Mutations in a helical minibinder against a PadR family regulator

A phenylalanine near the target's N-terminus offers its aromatic ring at one side of a leucine-rich, largely helical site. The target is a PadR family transcriptional regulator from Burkholderiaceae, and the binder is an 84-residue minibinder. All structures and binding outcomes described here come from computation, not measurement.

Target sequence: MKRQFLGLLARVYVLQFALEVPATVAMLADMLLQYGFQVDIGTVRPLLRTLQMEGYLESVLRDGIGRVYQLTERGREELAASRQHIDELHRRLHAELPTPDTPREA

Starting binder sequence: SKEIRKEKDKILDKAFDRMEKVVDDAKKAGLLEDEETKLRVAKRMYRIAQEAIKEIIEVDPESKKNAEFAKDHLVAIIIHLLNR

Structure prediction before any mutation:
């Protein structure tokens, strides 16, 4: 569970960071390291390739910088839709599970 | 520091062990086949994760910003893991 959970979280961090600023592999790897992920460029590059193949990221070569990744329009729409979905799920968690029927833990 | 990192790792490992047990017990009881009972399982996992985040912030207040970012995405990640 831990690896799968952290993998999904790393994916979200990458998309959110690329929304805020166009980024290289090195910048994304450094950001993930700052968040406590045990990753390197070799681990992050396949993740970026997957997101690019899914249509959420695109990349361009920038003179003096290298390959820079940013969200596509689809990627931006996916993050916005995901935020709405998360908010809806959060409301459902609080509305559909009556608290009085749950046994208290000691 | 190395001691703080070790304590945070211990908190995380304990939380993931607890969440894994919740999921395993729910699978054995058939609780992941129905949307209402699946949401109850998700709520229990969410509470375990929130408690772990609170403990991490208490041990390492400098991690608060990162911990709050993780907290914002817990629900979506938990639901994704339960639908697998």
């Amino acid at each position: 569970m831990k690896r799968q959970f952290l993998g999904l979280l790393a994916r979200v961090y990458v998309l959110q960071f690329a929304l805020e600023v166009p980024a290289t592999v090195a910048m994304l790897a450094d950001m993930l390291l700052q968040y406590g992920f045990q990753v390197d460029i070799g681990t992050v590059r396949p993740l970026l390739r997957t997101l690019q193949m899914e249509g959420y990221l695109e990349s361009v070569l920038r003179d003096g910088i290298g390959r820079v990744y940013q969200l596509t329009e689809r990627g931006r729409e996916e993050l916005a839709a995901s935020r709405q979905h998360i908010d809806e799920l959060h409301r459902r968690l609080h509305a559909e599970l009556p608290t009085p029927d749950t046994p208290r833990e000691a | 520091s190395k001691e703080i990192r070790k304590e945070k790792d211990k908190i995380l490992d304990k939380a993931f062990d607890r969440m894994e047990k919740v999921v395993d017990d729910a699978k054995k009881a058939g609780l992941l086949e129905d949307e209402e009972t699946k949401l109850r399982v998700a709520k229990r996992m969410y509470r375990i994760a929130q408690e772990a985040i609170k403990e991490i912030i208490e041990v390492d207040p400098e991690s608060k910003k990162n911990a709050e970012f993780a907290k914002d995405h817990l629900v979506a990640i938990i639901i994704h893991l339960l639908n697998r």

At the start, the binder's first helix meets target Met1, Lys2 and Phe5, and its second reaches Met1 and Leu93. Its third lies against two helical stretches of the target, Gln4 to Gln16 and Ile86 to Leu93. Each design mutates the running best, initially the starting binder, and is compared with it.

F69L is predicted to bind worse. In the binder's third helix, Phe69 rests against target Tyr13 and Gln16, whereas the leucine variant cannot be placed reliably on the target. A smaller, nonaromatic side chain may cover the tyrosine less well in this arrangement.

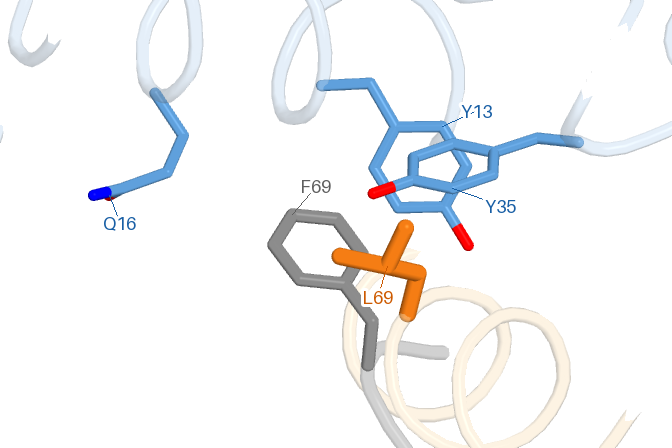
F69L overlaid on the earlier pose near target Tyr13, Gln16 and Tyr35, with the old side chain gray, the new one orange and target residues blue. Throughout, dashed lines are the polar contacts of just the one model drawn; the description keeps to bonds found in a majority of the models.

L39F/R40K, in the second helix, is expected to be a weaker binder. Binder Leu39 touches target Leu93, while binder Arg40 has no steady partner. The variant's position is uncertain, and the contacts do not show which mutation is responsible.

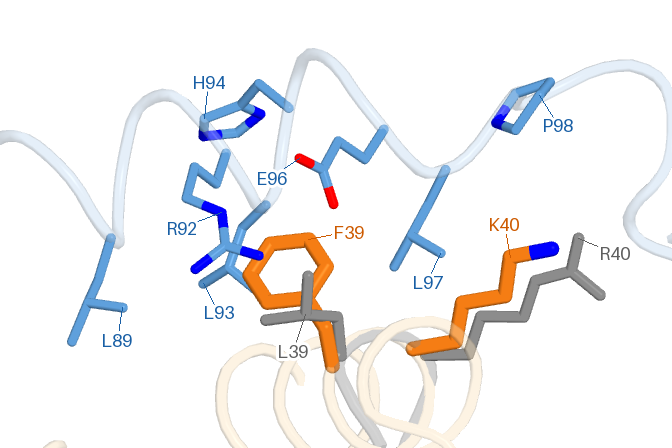
L39F/R40K overlaid on the earlier pose near target Leu89, Arg92, Leu93 and Glu96.

With L39F/H73Q, predicted binding is also worse. Besides enlarging the side chain facing target Leu93, this design replaces the ring of binder His73, which lies against target Val12, with a flexible amide. No dependable complex emerges to show new contacts.

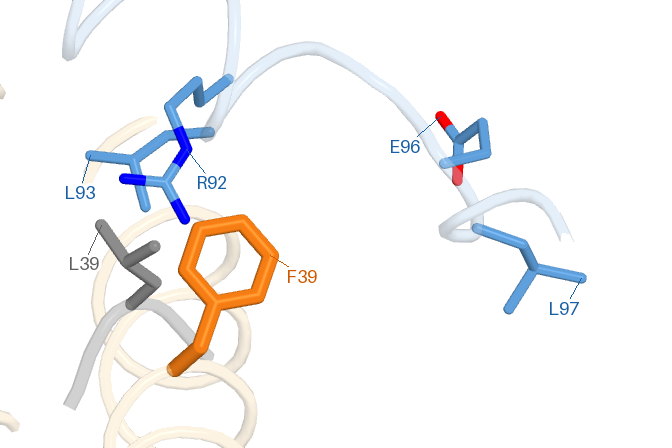
The L39F mutation with target Arg92, Leu93, Glu96 and Leu97.

V75I/H80L is predicted to bind better and becomes the running best. Binder Ile75 keeps the valine's contacts with target Leu89 and Leu93 and adds His90, while binder Leu80 takes the histidine's place against target Leu8. Elsewhere, binder Phe16 reaches target Leu6, binder His73 reaches target Ile86, and binder Asn66 hydrogen-bonds to target Tyr35. Both mutations add nonpolar surface to the third helix, which plausibly suits the leucines opposite, but their effects cannot be separated.

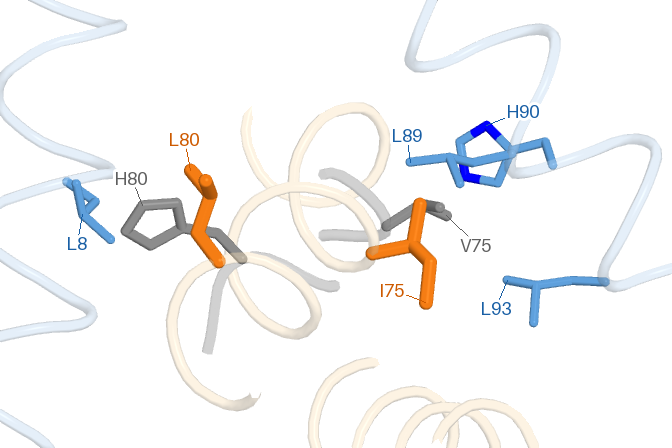
V75I/H80L with target Leu8, Leu89, His90 and Leu93.

L39F alone is expected to give a stronger binder and is carried forward. Binder Leu39 only grazes target Leu93 and Glu96, whereas phenylalanine settles against Arg92 and Leu93, probably because the larger ring spans the gap. Binder Asp72 gains a backbone hydrogen bond with target His90, although binder Leu80 eases away from target Leu8. The earlier losses with L39F may therefore reflect its companion mutations or the absence of V75I/H80L.

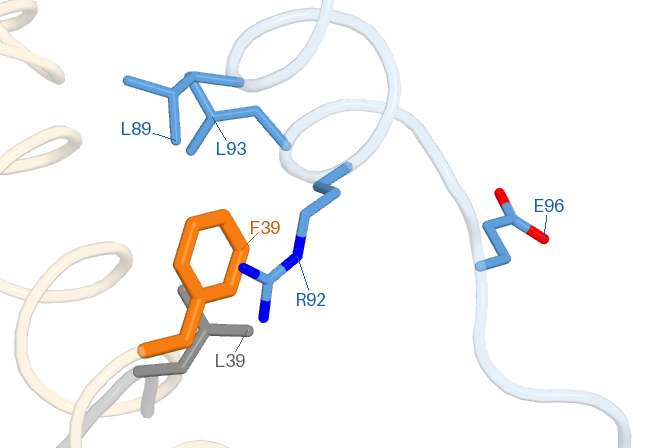
L39F with target Leu89, Arg92, Leu93 and Glu96.

The H73Q design is predicted to bind far worse. Binder His73 here contacts target Val12 and Ile86, and with glutamine the binder has no well-defined placement. While this position faces those nonpolar side chains, a flat ring may fit better than an amide.

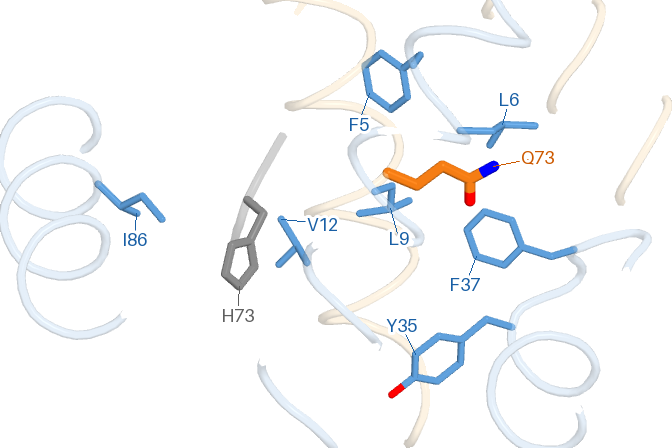
H73Q overlaid on the earlier pose near target Leu9, Val12, Tyr35 and Ile86.

E68D/H73Q is likewise expected to be a much weaker binder, and its docking is unresolved. Binder Glu68 has no lasting target contact, and shortening it evidently does not offset removing the histidine from target Val12 and Ile86.

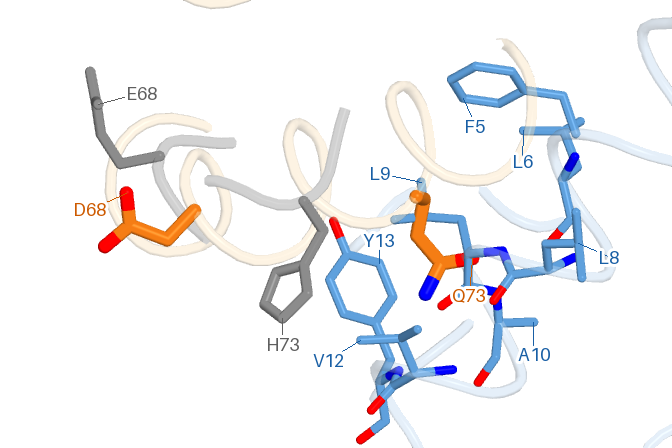
E68D/H73Q overlaid on the earlier pose near target Phe5, Leu9, Val12 and Tyr13.

D9S is predicted to bind about as well as the running best and is not kept. Neither aspartate nor serine at this first-helix position engages the target steadily, which fits the neutral result. The hydrogen bond from binder Glu20 to the backbone of target Met1 disappears without evident cost.

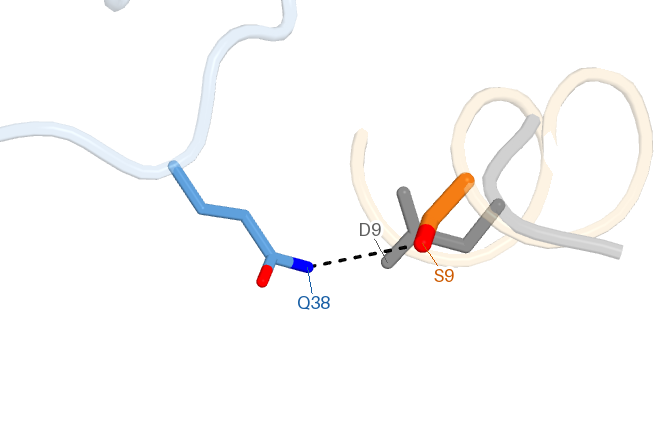
D9S with target Gln38.

For E20I, the prediction is much weaker binding. Binder Glu20 lies against target Met1 and hydrogen-bonds to its backbone, while the isoleucine variant finds no reliable orientation. Since D9S loses that bond harmlessly, the cause may instead be the missing charge or the branched shape of isoleucine.

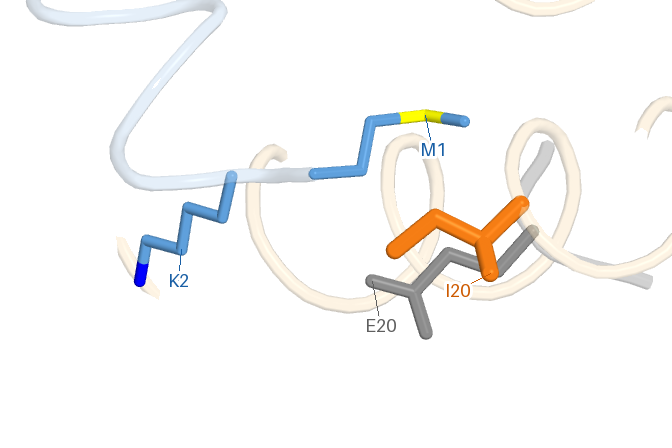
E20I overlaid on the earlier pose near target Met1 and Lys2.

F69L/D72E is predicted to bind far worse. In the running best, binder Phe69 covers target Val12, Tyr13 and Gln16, and binder Asp72 makes a salt bridge with target Arg83 besides its bond to His90. Glutamate preserves the charge but holds it farther out. With the ring also gone and the complex uncertain, its own effect is unclear.

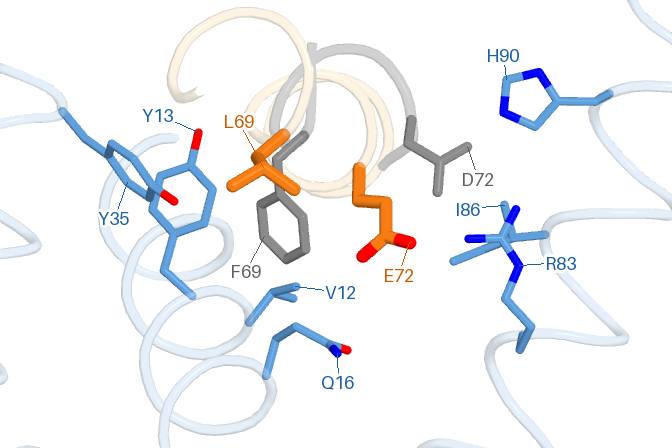
F69L/D72E overlaid on the earlier pose near target Val12, Tyr13, Gln16, Arg83 and His90.

A much weaker binder is also expected from F69L/H73Q. The binder's Phe69 and His73 both lean on target Val12, and replacing them may leave that nonpolar patch poorly covered. The modelled arrangement is too doubtful to confirm this.

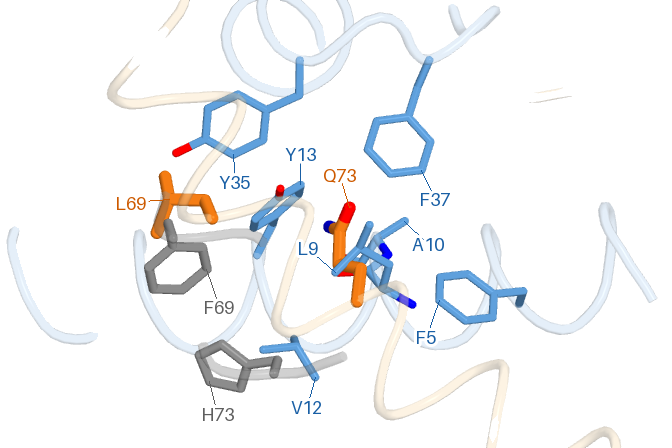
F69L/H73Q overlaid on the earlier pose near target Leu9, Val12, Tyr13 and Tyr35.

L74Y/L80G is predicted to bind far worse, with no settled position on the target. Beforehand, binder Leu74 contacts target Phe5 and binder Leu80 brushes target Leu8. Tyrosine could crowd the phenylalanine, and glycine removes a side chain and tends to loosen helices, so either may contribute.

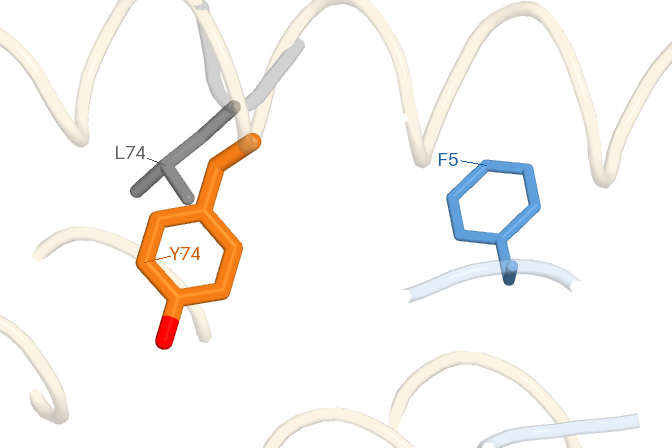
The L74Y mutation with target Phe5.

F69L alone, now made in the current running best, is expected to be a much weaker binder. The ring's contacts with target Val12, Tyr13 and Gln16 give way to an ill-defined complex, suggesting that this pose depends on them.

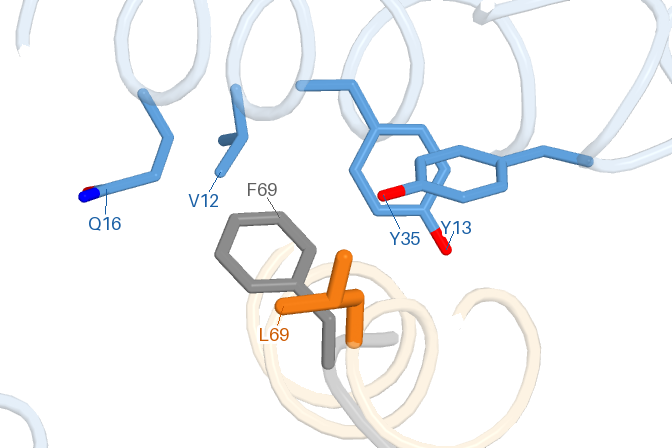
F69L overlaid on the earlier pose near target Val12, Tyr13, Gln16 and Tyr35.

F69L/I79A is predicted to bind better, and both mutations enter the running best. The binder shifts, and its Ala79 nestles against target His85, Ile86 and Leu89, where isoleucine meets only Leu89. Binder Leu69 leaves the phenylalanine's old partners and just skims target Tyr35. Binder Phe39 adds target Leu89 and Glu96, while binder Glu20 and Val23 release target Met1, the glutamate moving against target Phe5. Only I79A distinguishes this design from the preceding one, so it accounts for the reversal. The small alanine probably lets the helix seat differently, in a pose that no longer needs the ring at position 69.

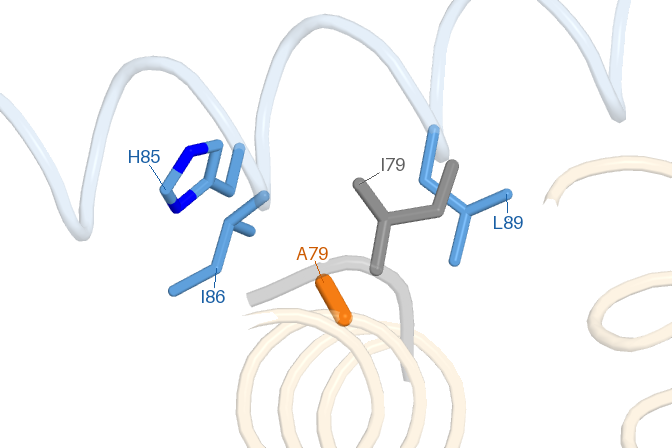
The I79A mutation with target His85, Ile86 and Leu89, the old binder overlaid on the new pose.

F39Y/N83T is expected to be a far weaker binder. Binder Tyr39 retains the contacts with target Leu89, Arg92, Leu93 and Glu96, adding hydrogen bonds to Glu96 and the Arg92 backbone. Binder Thr83 touches target His85 just as asparagine does. These contacts do not explain the loss, though stripping water from the tyrosine hydroxyl or threonine's low helix preference might.

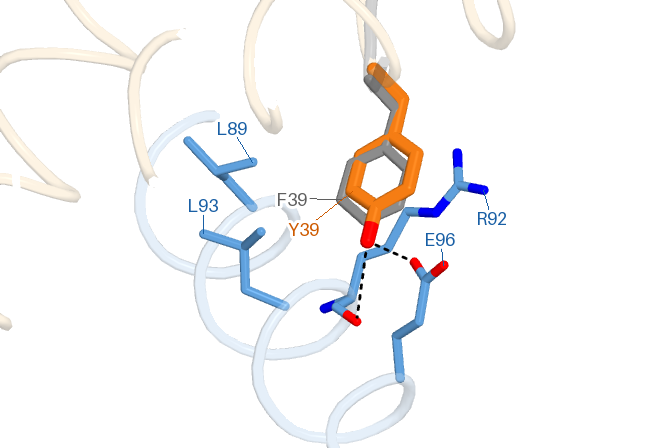
The F39Y mutation with target Leu89, Arg92, Leu93 and Glu96.

With A76W/A79H, predicted binding is far worse. Binder Ala76 touches only target Ile86, while tryptophan also reaches Val12, Gln16, Ser82 and Arg83. Binder His79 hydrogen-bonds to target Ser82 and His85 but gives up Leu89. Binder Ala42 and Ile78 also lose target Leu89, and binder Leu81 loses target Leu8. The bulky pair appears to prop the surfaces apart at the expense of nonpolar contacts.

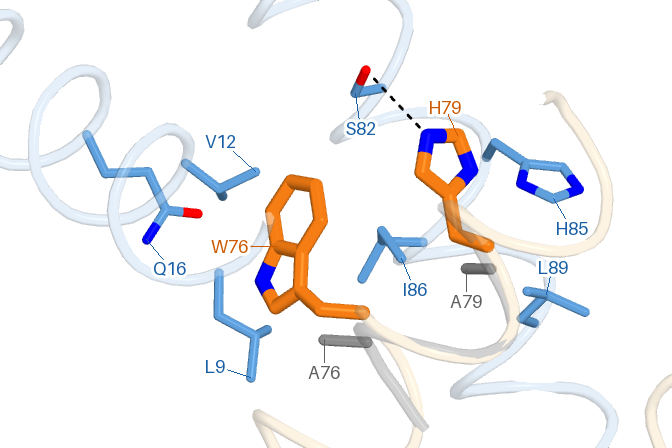
A76W/A79H with target Val12, Gln16, Ser82, His85, Ile86 and Leu89.

The D72Q/I75F design is expected to bind much more weakly. Binder Asp72 hydrogen-bonds to target His90, whereas glutamine finds no regular partner. Binder Phe75 adds target Ile86 to the isoleucine's contacts with Leu89, His90 and Leu93. Nearby, binder Leu80 gains target Leu9, but binder Ala79 loses target His85. The missing hydrogen bond, crowding by the ring, or both could be responsible.

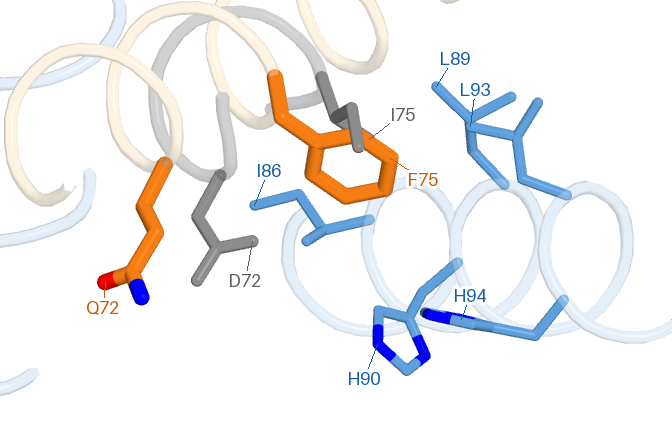
D72Q/I75F with target Ile86, Leu89, His90 and Leu93.

I77L is predicted to bind worse. Binder Ile77 sits against target Phe5, and leucine extends to Leu8 and Leu9 as well. Target Leu9 also gains contact with binder Leu80 while losing binder His73. This rearrangement may be a poorer fit, but the contacts offer no clear cause.

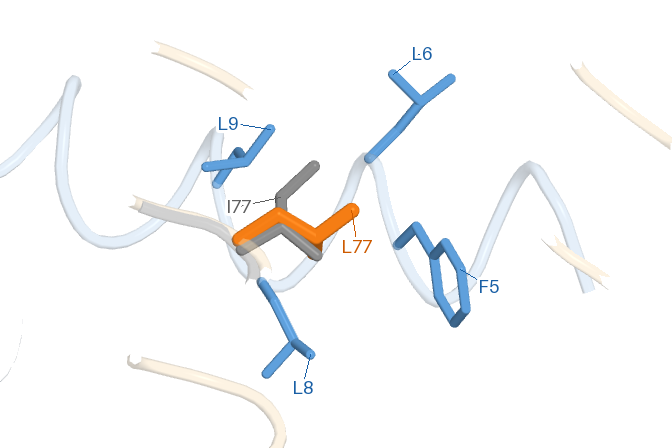
I77L with target Phe5, Leu6, Leu8 and Leu9.

H73Q, made in the present running best, is expected to be a stronger binder and is kept. Since the shift, binder His73 faces target Leu9 and Tyr13, hydrogen-bonding to the tyrosine, and no longer meets Val12 and Ile86. Glutamine preserves the Leu9 contact and the Tyr13 bond and adds a hydrogen bond to the backbone of target Tyr35, against which binder Leu69 now rests. The amide has polar partners in this pose, which may explain why the same mutation is unfavorable in earlier designs.

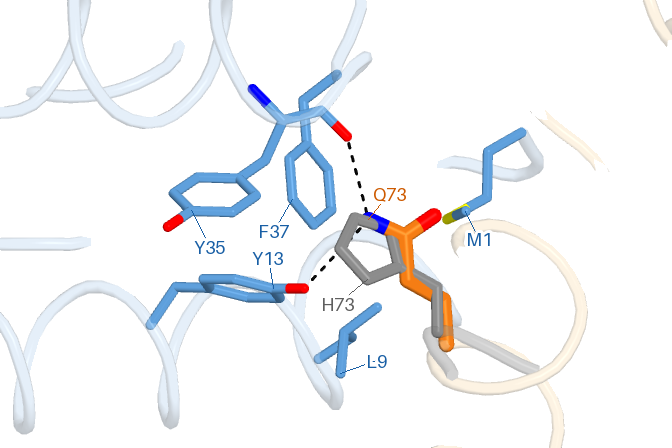
H73Q with target Leu9, Tyr13, Tyr35 and Phe37.

This design, L39F/F69L/H73Q/V75I/I79A/H80L, is the best overall. It is predicted to bind far better than the starting binder, and its interface is modelled with confidence.

Final binder sequence: SKEIRKEKDKILDKAFDRMEKVVDDAKKAGLLEDEETKFRVAKRMYRIAQEAIKEIIEVDPESKKNAELAKDQLIAIIALLLNR

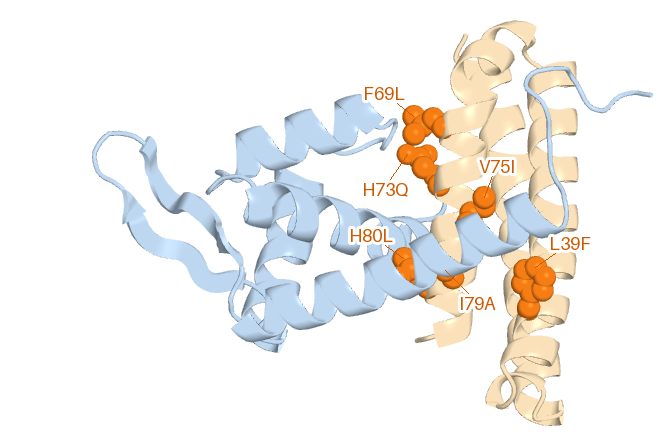
The final complex, with the target pale blue, the binder pale orange and side chains that differ from the start as orange spheres.

The predictions favor a binder whose third helix presents a closely fitted nonpolar face. Binder Ile77, Leu80 and Leu81, helped by Phe16, cover the target patch of Phe5, Leu8, Leu9 and Val12. Binder Ile75 and Ile78, with a phenylalanine at position 39, cover the region around target Leu89 and Leu93. Small side chains suit binder positions 76 and 79, where alanines approach target Ile86. Polar groups complete the modelled interface: binder Asp72 pairs with target His90, binder Gln73 with target Tyr13 and the Tyr35 backbone, and binder Asp17 and Glu36 with target Lys2 and Arg92, respectively.

The preferred residues at binder positions 69 and 73 depend on context. With Ile79, the predictions favor phenylalanine and histidine, and leucine and glutamine appear in improved designs only alongside Ala79. In the backgrounds tried, the predictions disfavor E20I and I77L, as well as the pairs L74Y/L80G, F39Y/N83T, A76W/A79H and D72Q/I75F. Extra bulk or hydrogen bonds are best avoided where they displace the binder's existing contacts with the target's leucines.